The binder, a nanobody, covers a beta strand of an acyl dehydratase from Pseudomonadota, along with parts of the neighbouring helices and loops. Its CDR3 runs beside the strand and pairs with it through backbone hydrogen bonds, while CDR2 reaches the end of a nearby helix.

Target sequence: MELDRSLVGSATAPFVVEVEKGAIRAFADAIGDDNRLARDEDFARSKGYGGLVAPPTFPASFRPPERQPWLLGLDEGRILAGEQYFKYARPVVSGDVLTCRLHFVRVDEKAGRSGAMLLVVQELRAADAHGDLVVANGRVVIYRAAGRLPAA

Starting nanobody: QVQLQESGGGLVQAGGSLRLSCAASGRTISTMGVGWYRQAPGKEREFVATITSSGRTNYADSVKGRFTISRDNAKNTVYLQMNSLKPEDTAVYYCAAMDIYDDDTGGTIHIKFYWGQGTQVTVSS

Numbering is sequential along each chain and follows no antibody scheme. At the start, binder Ile109, Ile111 and Phe113 pair with target Phe86, Gln84 and Gly82, respectively. All substitutions are in the binder. Structures and outcomes alike are computed, so each verdict reflects a predicted interface rather than a measured affinity.

## Trial 1: position 111

By the model's reckoning, changing isoleucine 111 to histidine gives a far weaker binder than the starting design. Ile111 rests against target Thr57, Gln84 and Phe86, whereas the variant cannot be placed reliably. A polar ring may suit this partly hydrophobic spot poorly.

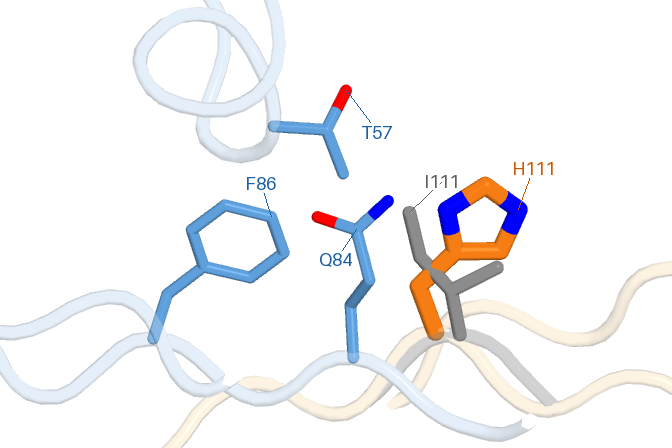
Isoleucine 111 to histidine beside target Thr57, Gln84 and Phe86, with the old side chain gray, the new one orange and target residues blue. Throughout, dashed lines are the polar contacts of just the one model drawn; a bond that most other predictions lack is treated as absent in the text.

## Trial 2: positions 107, 109 and 111

With glycine 107 changed to isoleucine, isoleucine 109 to aspartate and isoleucine 111 to leucine, predicted binding is greatly diminished. No dependable binding arrangement emerges. A charge where Ile109 meets target Pro56 and Phe86 could be costly, but the three effects cannot be separated.

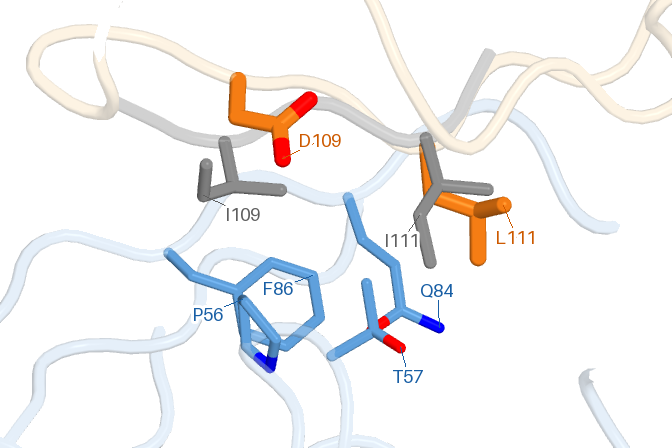
Isoleucine 111 to leucine and isoleucine 109 to aspartate, overlaid on the earlier pose, with target Pro56, Thr57, Gln84 and Phe86.

## Trial 3: positions 52, 56 and 111

Changing threonine 52 to arginine, arginine 56 to tyrosine and isoleucine 111 to serine sharply decreases predicted affinity. The variant's placement is uncertain. Serine is probably too small to reproduce the packing of Ile111, and replacing Arg56 may forfeit its hydrogen bond to the backbone of target Asp29.

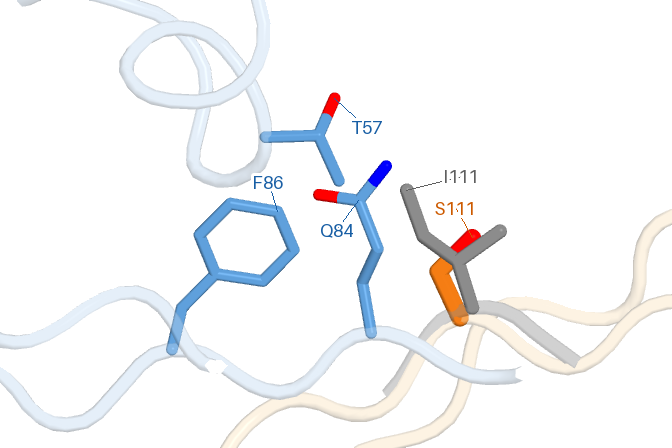
Isoleucine 111 to serine, with target Thr57, Gln84 and Phe86.

## Trial 4: position 113

The phenylalanine 113 to tyrosine variant is modelled as a stronger binder than the starting design and becomes the current lead. Tyrosine keeps the packing against target Ala81 and Gly82 and the backbone pairing, adding contact with target Glu83 and a hydrogen bond to Gln84. The new hydroxyl plausibly explains the gain. Elsewhere, binder Thr52 settles against target Ile31, and binder Lys112 loses its packing with target Glu83.

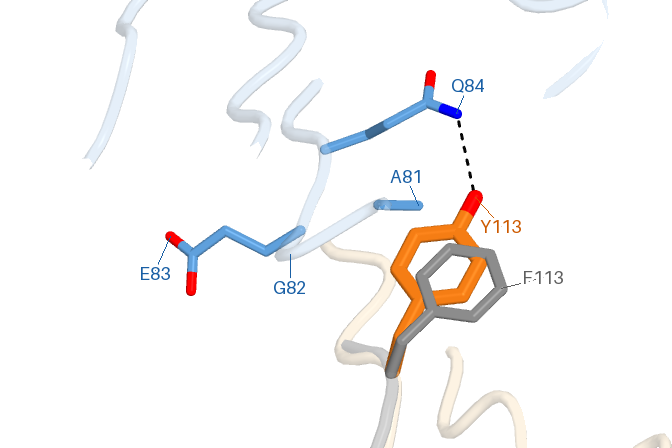
Phenylalanine 113 to tyrosine, with target Ala81, Gly82, Glu83 and Gln84.

## Trial 5: positions 107 and 110

With glycine 107 changed to asparagine and histidine 110 to arginine, predicted binding is roughly preserved. Both original residues only graze the target. Asn107 forms a backbone hydrogen bond with target Tyr88 and Arg110 lies against target Tyr85, but these contacts bring no clear benefit, and neither substitution is kept.

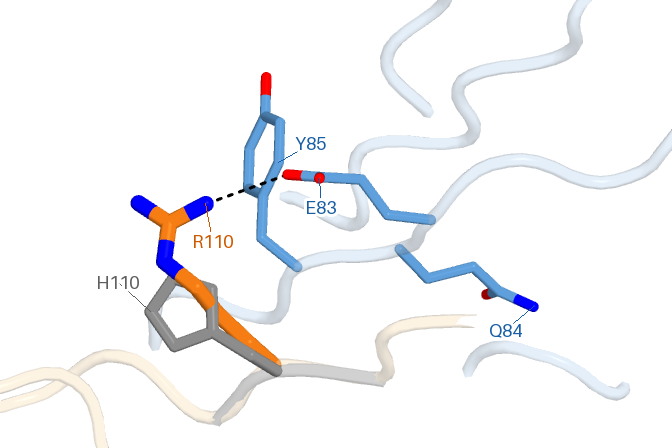
Histidine 110 to arginine, with target Glu83, Gln84 and Tyr85.

## Trial 6: positions 28 and 107

Changing threonine 28 to serine and glycine 107 to arginine greatly decreases expected affinity relative to the current lead. The variant has no reliable placement. Thr28 makes no stable target contact and Gly107 only brushes target Phe86, Lys87 and Tyr88, so the old contacts do not explain the loss.

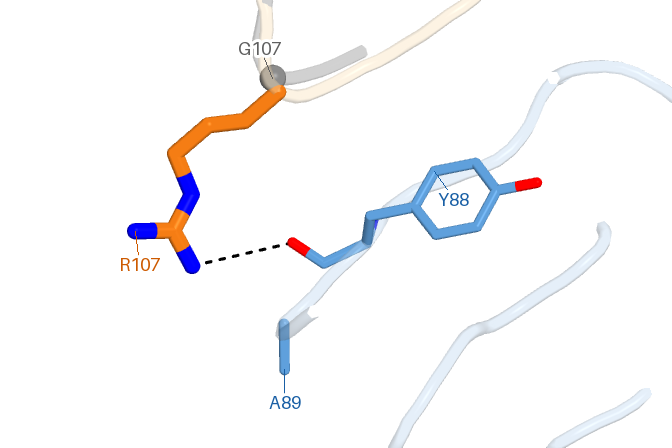
Glycine 107 to arginine, with target Tyr88 and Ala89.

## Trial 7: positions 56 and 100

The variant combining arginine 56 to phenylalanine with isoleucine 100 to arginine is computed to bind more strongly than the current lead, and both substitutions carry forward. Phe56 trades a hydrogen bond to the backbone of target Asp29 for packing across Asp29, Ala30, Ile31 and Gly32, where a flat ring may fit the helix end. Binder position 100 shifts from target Thr57 to Pro56, while binder Glu44 and Ile111 lose some packing. Neither substitution can be credited alone.

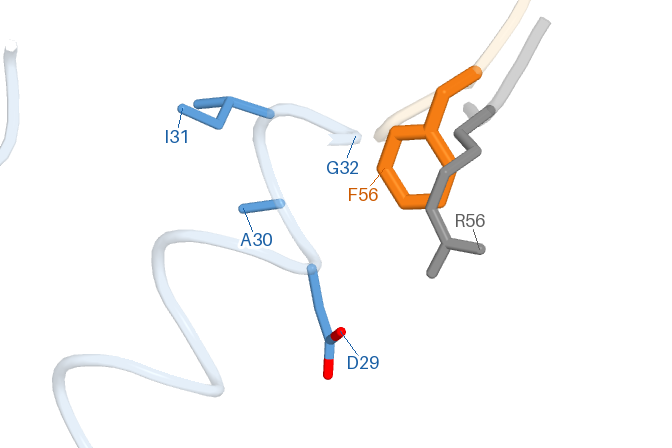
Arginine 56 to phenylalanine, with target Asp29, Ala30, Ile31 and Gly32.

## Trial 8: positions 58 and 113

With asparagine 58 changed to glutamate and tyrosine 113 to tryptophan, modelled binding is diminished, and the current lead stands. Binder position 58 skims target Ala30 either way. Trp113 leans on target Gln84 but lacks tyrosine's hydrogen bond to it, and added packing elsewhere does not appear to compensate.

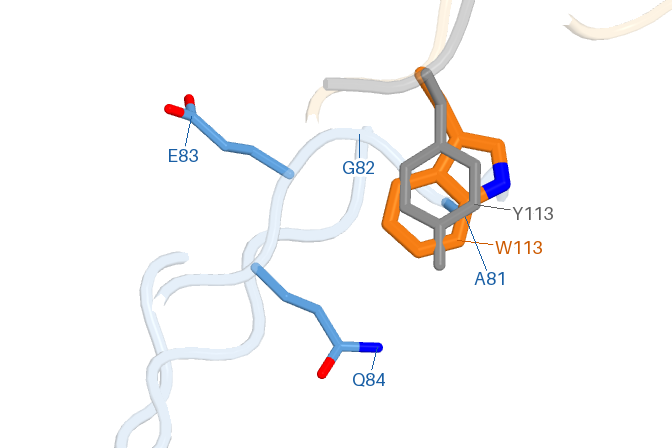
Tyrosine 113 to tryptophan, with target Ala81, Gly82, Glu83 and Gln84.

## Trial 9: position 113

On its own, changing tyrosine 113 to tryptophan decreases predicted affinity, so a loss occurs even without binder Glu58. Backbone pairing with target Gly82 survives, but packing again replaces the hydrogen bond to target Gln84. Tyrosine's size and hydroxyl seem a better match than the bulkier indole.

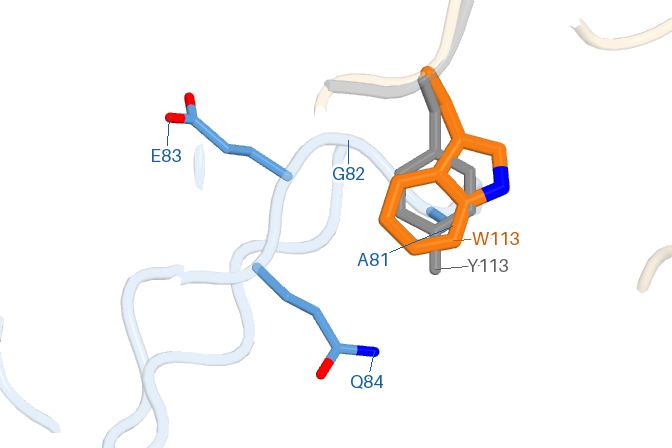
Tyrosine 113 to tryptophan alone, with target Ala81 through Gln84.

## Trial 10: positions 101, 106 and 107

By the model's reckoning, changing tyrosine 101 to arginine, glycine 106 to threonine and glycine 107 to arginine gives a stronger binder, which becomes the current lead. Where glycine made only glancing contact, Arg107 packs against target Tyr88, pairs with its backbone and hydrogen-bonds to the backbone of target Ala89. Binder Ile109 also reaches that tyrosine. Thr106 now brushes target Lys87, and position 101 loses its faint contact with target Glu83.

Longer strand pairing may help, but Arg107 also appears in the large predicted loss of trial 6, so its value probably depends on the residues that accompany it.

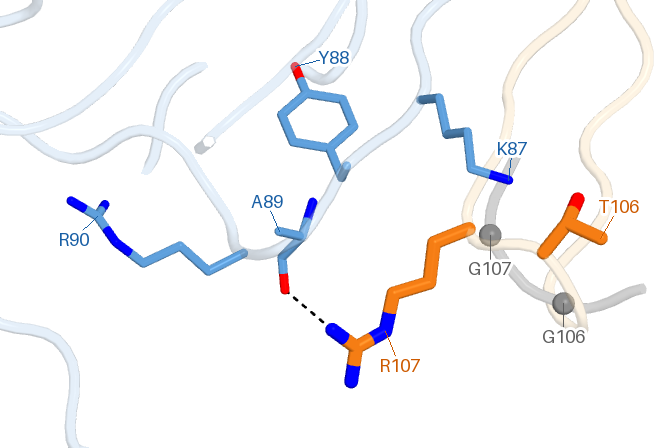
Glycine 107 to arginine and glycine 106 to threonine, with target Lys87 through Arg90.

## Trial 11: position 110

With histidine 110 changed to phenylalanine, predicted binding is essentially preserved, and histidine stays. Either ring lies against target Tyr85, suggesting that histidine's polar atoms matter little here. A new backbone hydrogen bond between binder Thr106 and target Lys87 brings no evident gain.

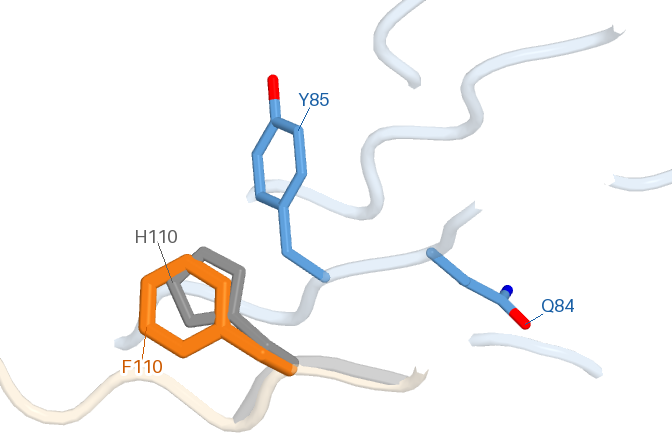
Histidine 110 to phenylalanine, with target Gln84 and Tyr85.

## Trial 12: position 109

Changing isoleucine 109 to valine leaves computed affinity about the same, and isoleucine is retained. Valine keeps the backbone pairing and packing with target Phe86 but gives up packing with target Pro56 and Tyr88. Those outer contacts therefore seem dispensable.

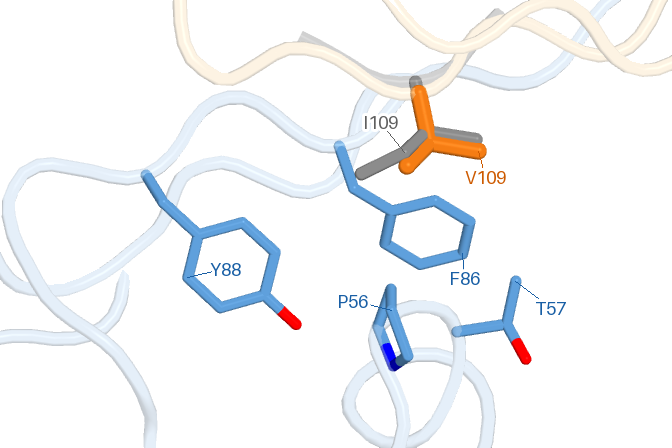
Isoleucine 109 to valine, with target Pro56, Thr57, Phe86 and Tyr88.

## Trial 13: position 111

The isoleucine 111 to arginine variant is predicted to bind far more weakly than the current lead. Arginine keeps the backbone pairing with target Gln84, adds another hydrogen bond to it and presses against both it and Thr57, while binder His110 loses its packing with target Tyr85. Fitting a long, charged side chain here may cost more than the added contacts return.

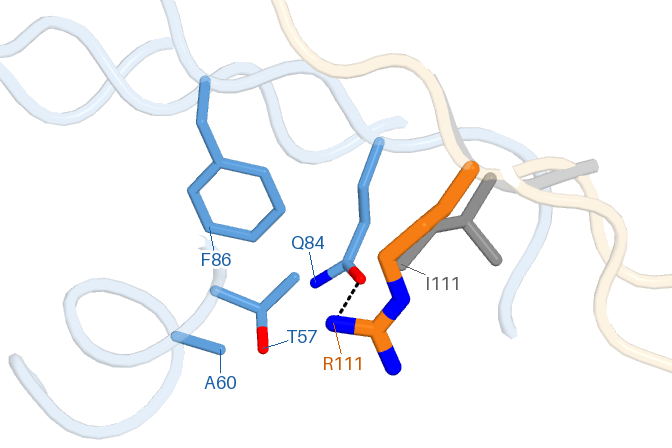
Isoleucine 111 to arginine, with target Thr57, Ala60, Gln84 and Phe86.

## Trial 14: position 107

With arginine 107 changed to methionine, expected binding is about preserved, and arginine stays. Methionine retains the pairing and packing with target Tyr88, exchanging the hydrogen bond to target Ala89 for contact with Arg90. A positive charge thus appears unnecessary at this binder position.

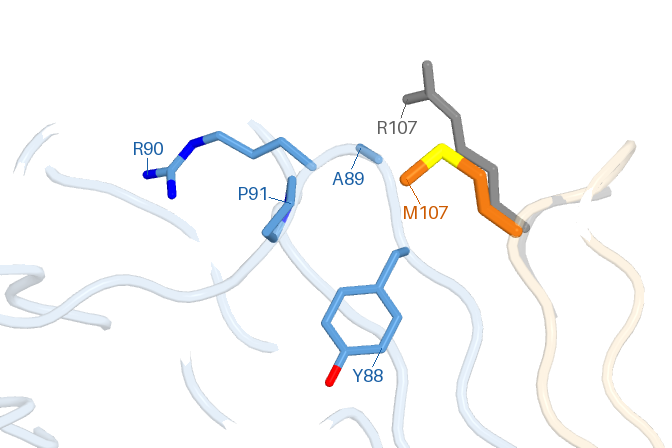
Arginine 107 to methionine, with target Tyr88, Ala89, Arg90 and Pro91.

## Trial 15: positions 56, 100 and 113

Changing phenylalanine 56 to tyrosine, arginine 100 to leucine and tyrosine 113 to asparagine steeply decreases predicted affinity. No trustworthy complex results. Removing the ring that covers target Ala81, Gly82 and Glu83 is a plausible cause, though the other substitutions may contribute.

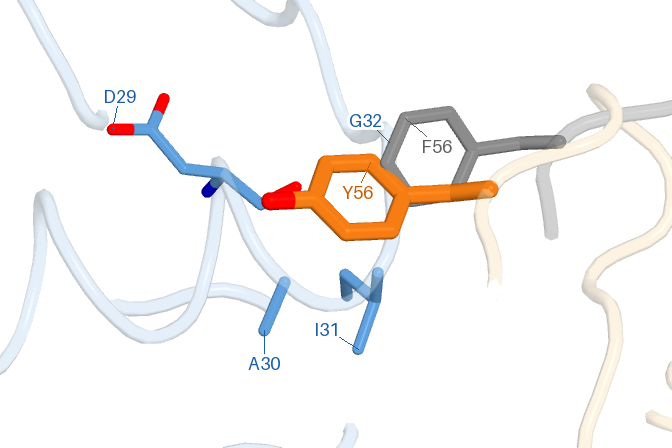
Phenylalanine 56 to tyrosine, with target Asp29 through Gly32.

## Trial 16: position 56

The phenylalanine 56 to isoleucine variant is modelled as about as good a binder as the current lead, which stands. Phenylalanine rests on target Ile31 and Gly32, whereas isoleucine only skims this patch. Binder Thr52 gains contact with target Ile31, perhaps making up the difference.

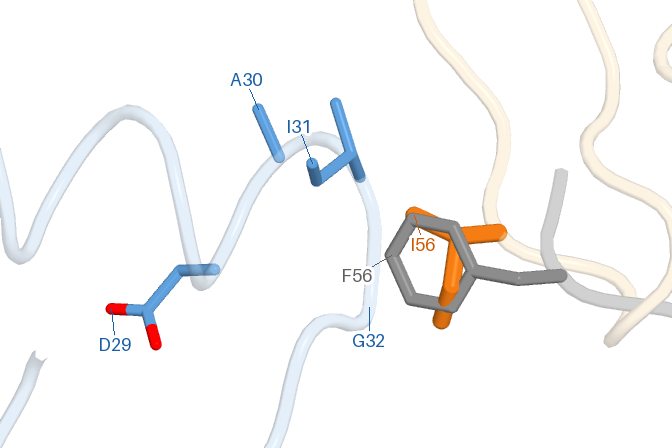
Phenylalanine 56 to isoleucine, with target Asp29 through Gly32.

## Trial 17: positions 56 and 113

With phenylalanine 56 changed to glutamate and tyrosine 113 to histidine, computed binding is greatly diminished. Glu56 contacts target Gly32 and hydrogen-bonds to its backbone but loses Ile31. His113 hydrogen-bonds to the backbone of target Gly82, without tyrosine's packing or backbone-to-backbone pairing. Binder His110 also loses its packing, although Arg100 and Ile111 gain some. A looser hold on the strand may be responsible, but neither substitution is tested alone.

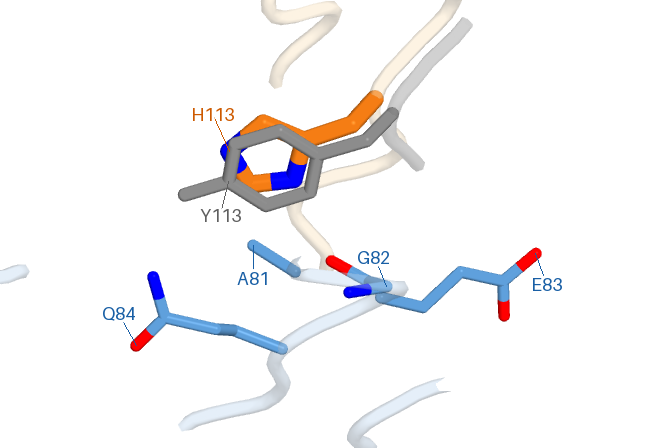
Tyrosine 113 to histidine, with target Ala81 through Gln84.

## Trial 18: positions 56, 110 and 113

Changing phenylalanine 56 to tyrosine, histidine 110 to aspartate and tyrosine 113 to leucine greatly decreases modelled affinity. Where the variant would sit is unclear. It lacks two rings that lie along the target strand, one at Tyr85 and one over Ala81 to Glu83, which may explain the loss.

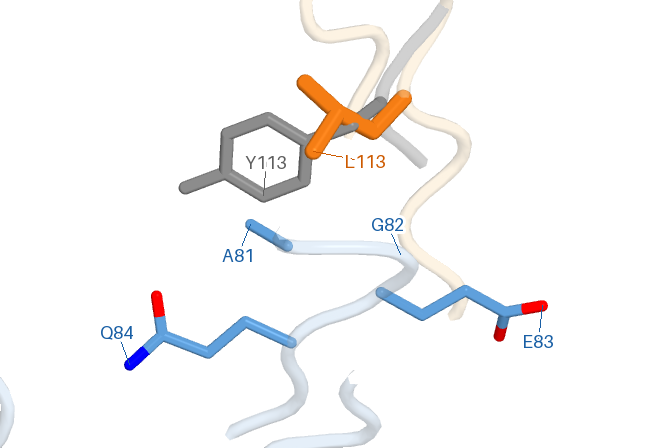
Tyrosine 113 to leucine, overlaid on the earlier pose, with target Ala81 through Gln84.

## The resulting design

The best design is the lead from trial 10, predicted to bind far better than the start. Its new residues are Phe56, Arg100, Arg101, Thr106, Arg107 and Tyr113.

Final nanobody: QVQLQESGGGLVQAGGSLRLSCAASGRTISTMGVGWYRQAPGKEREFVATITSSGFTNYADSVKGRFTISRDNAKNTVYLQMNSLKPEDTAVYYCAAMDRRDDDTTRTIHIKYYWGQGTQVTVSS

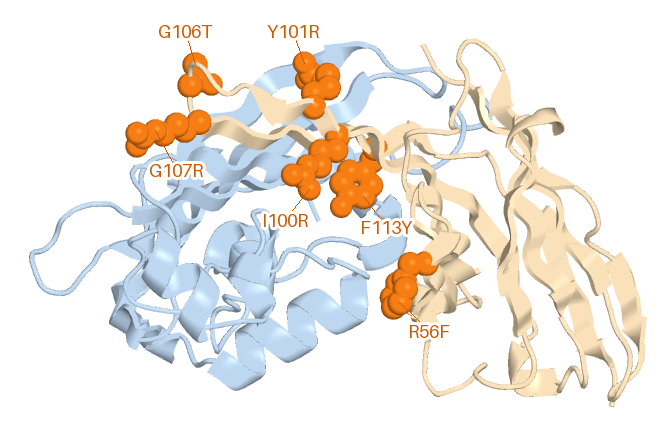
The whole final complex, with the target pale blue, the binder pale orange and side chains that differ from the start as orange spheres.

## What this target wants

The predictions favor a CDR3 that pairs along the target strand, with binder positions 107, 109, 111 and 113 bonded to the backbones of target Tyr88, Phe86, Gln84 and Gly82. Framework Trp115 continues the contact at target Leu80 and Ala81.

On the binder, they favor isoleucine at 111 and tyrosine at 113, although the tyrosine's hydrogen bond to target Gln84 is not seen in the final design and may not be the whole reason. Other positions allow more choice: isoleucine or valine at 109, histidine or phenylalanine at 110, hydrophobic phenylalanine or isoleucine at 56 and, in the final background, a long arginine or methionine at 107.

The predictions disfavor histidine or arginine at 111 and tryptophan at 113. Aspartate at 109 or 110 and smaller residues at 113 are also suspect, though these appear only alongside other substitutions. Extra contacts alone are a poor guide to predicted affinity on this surface.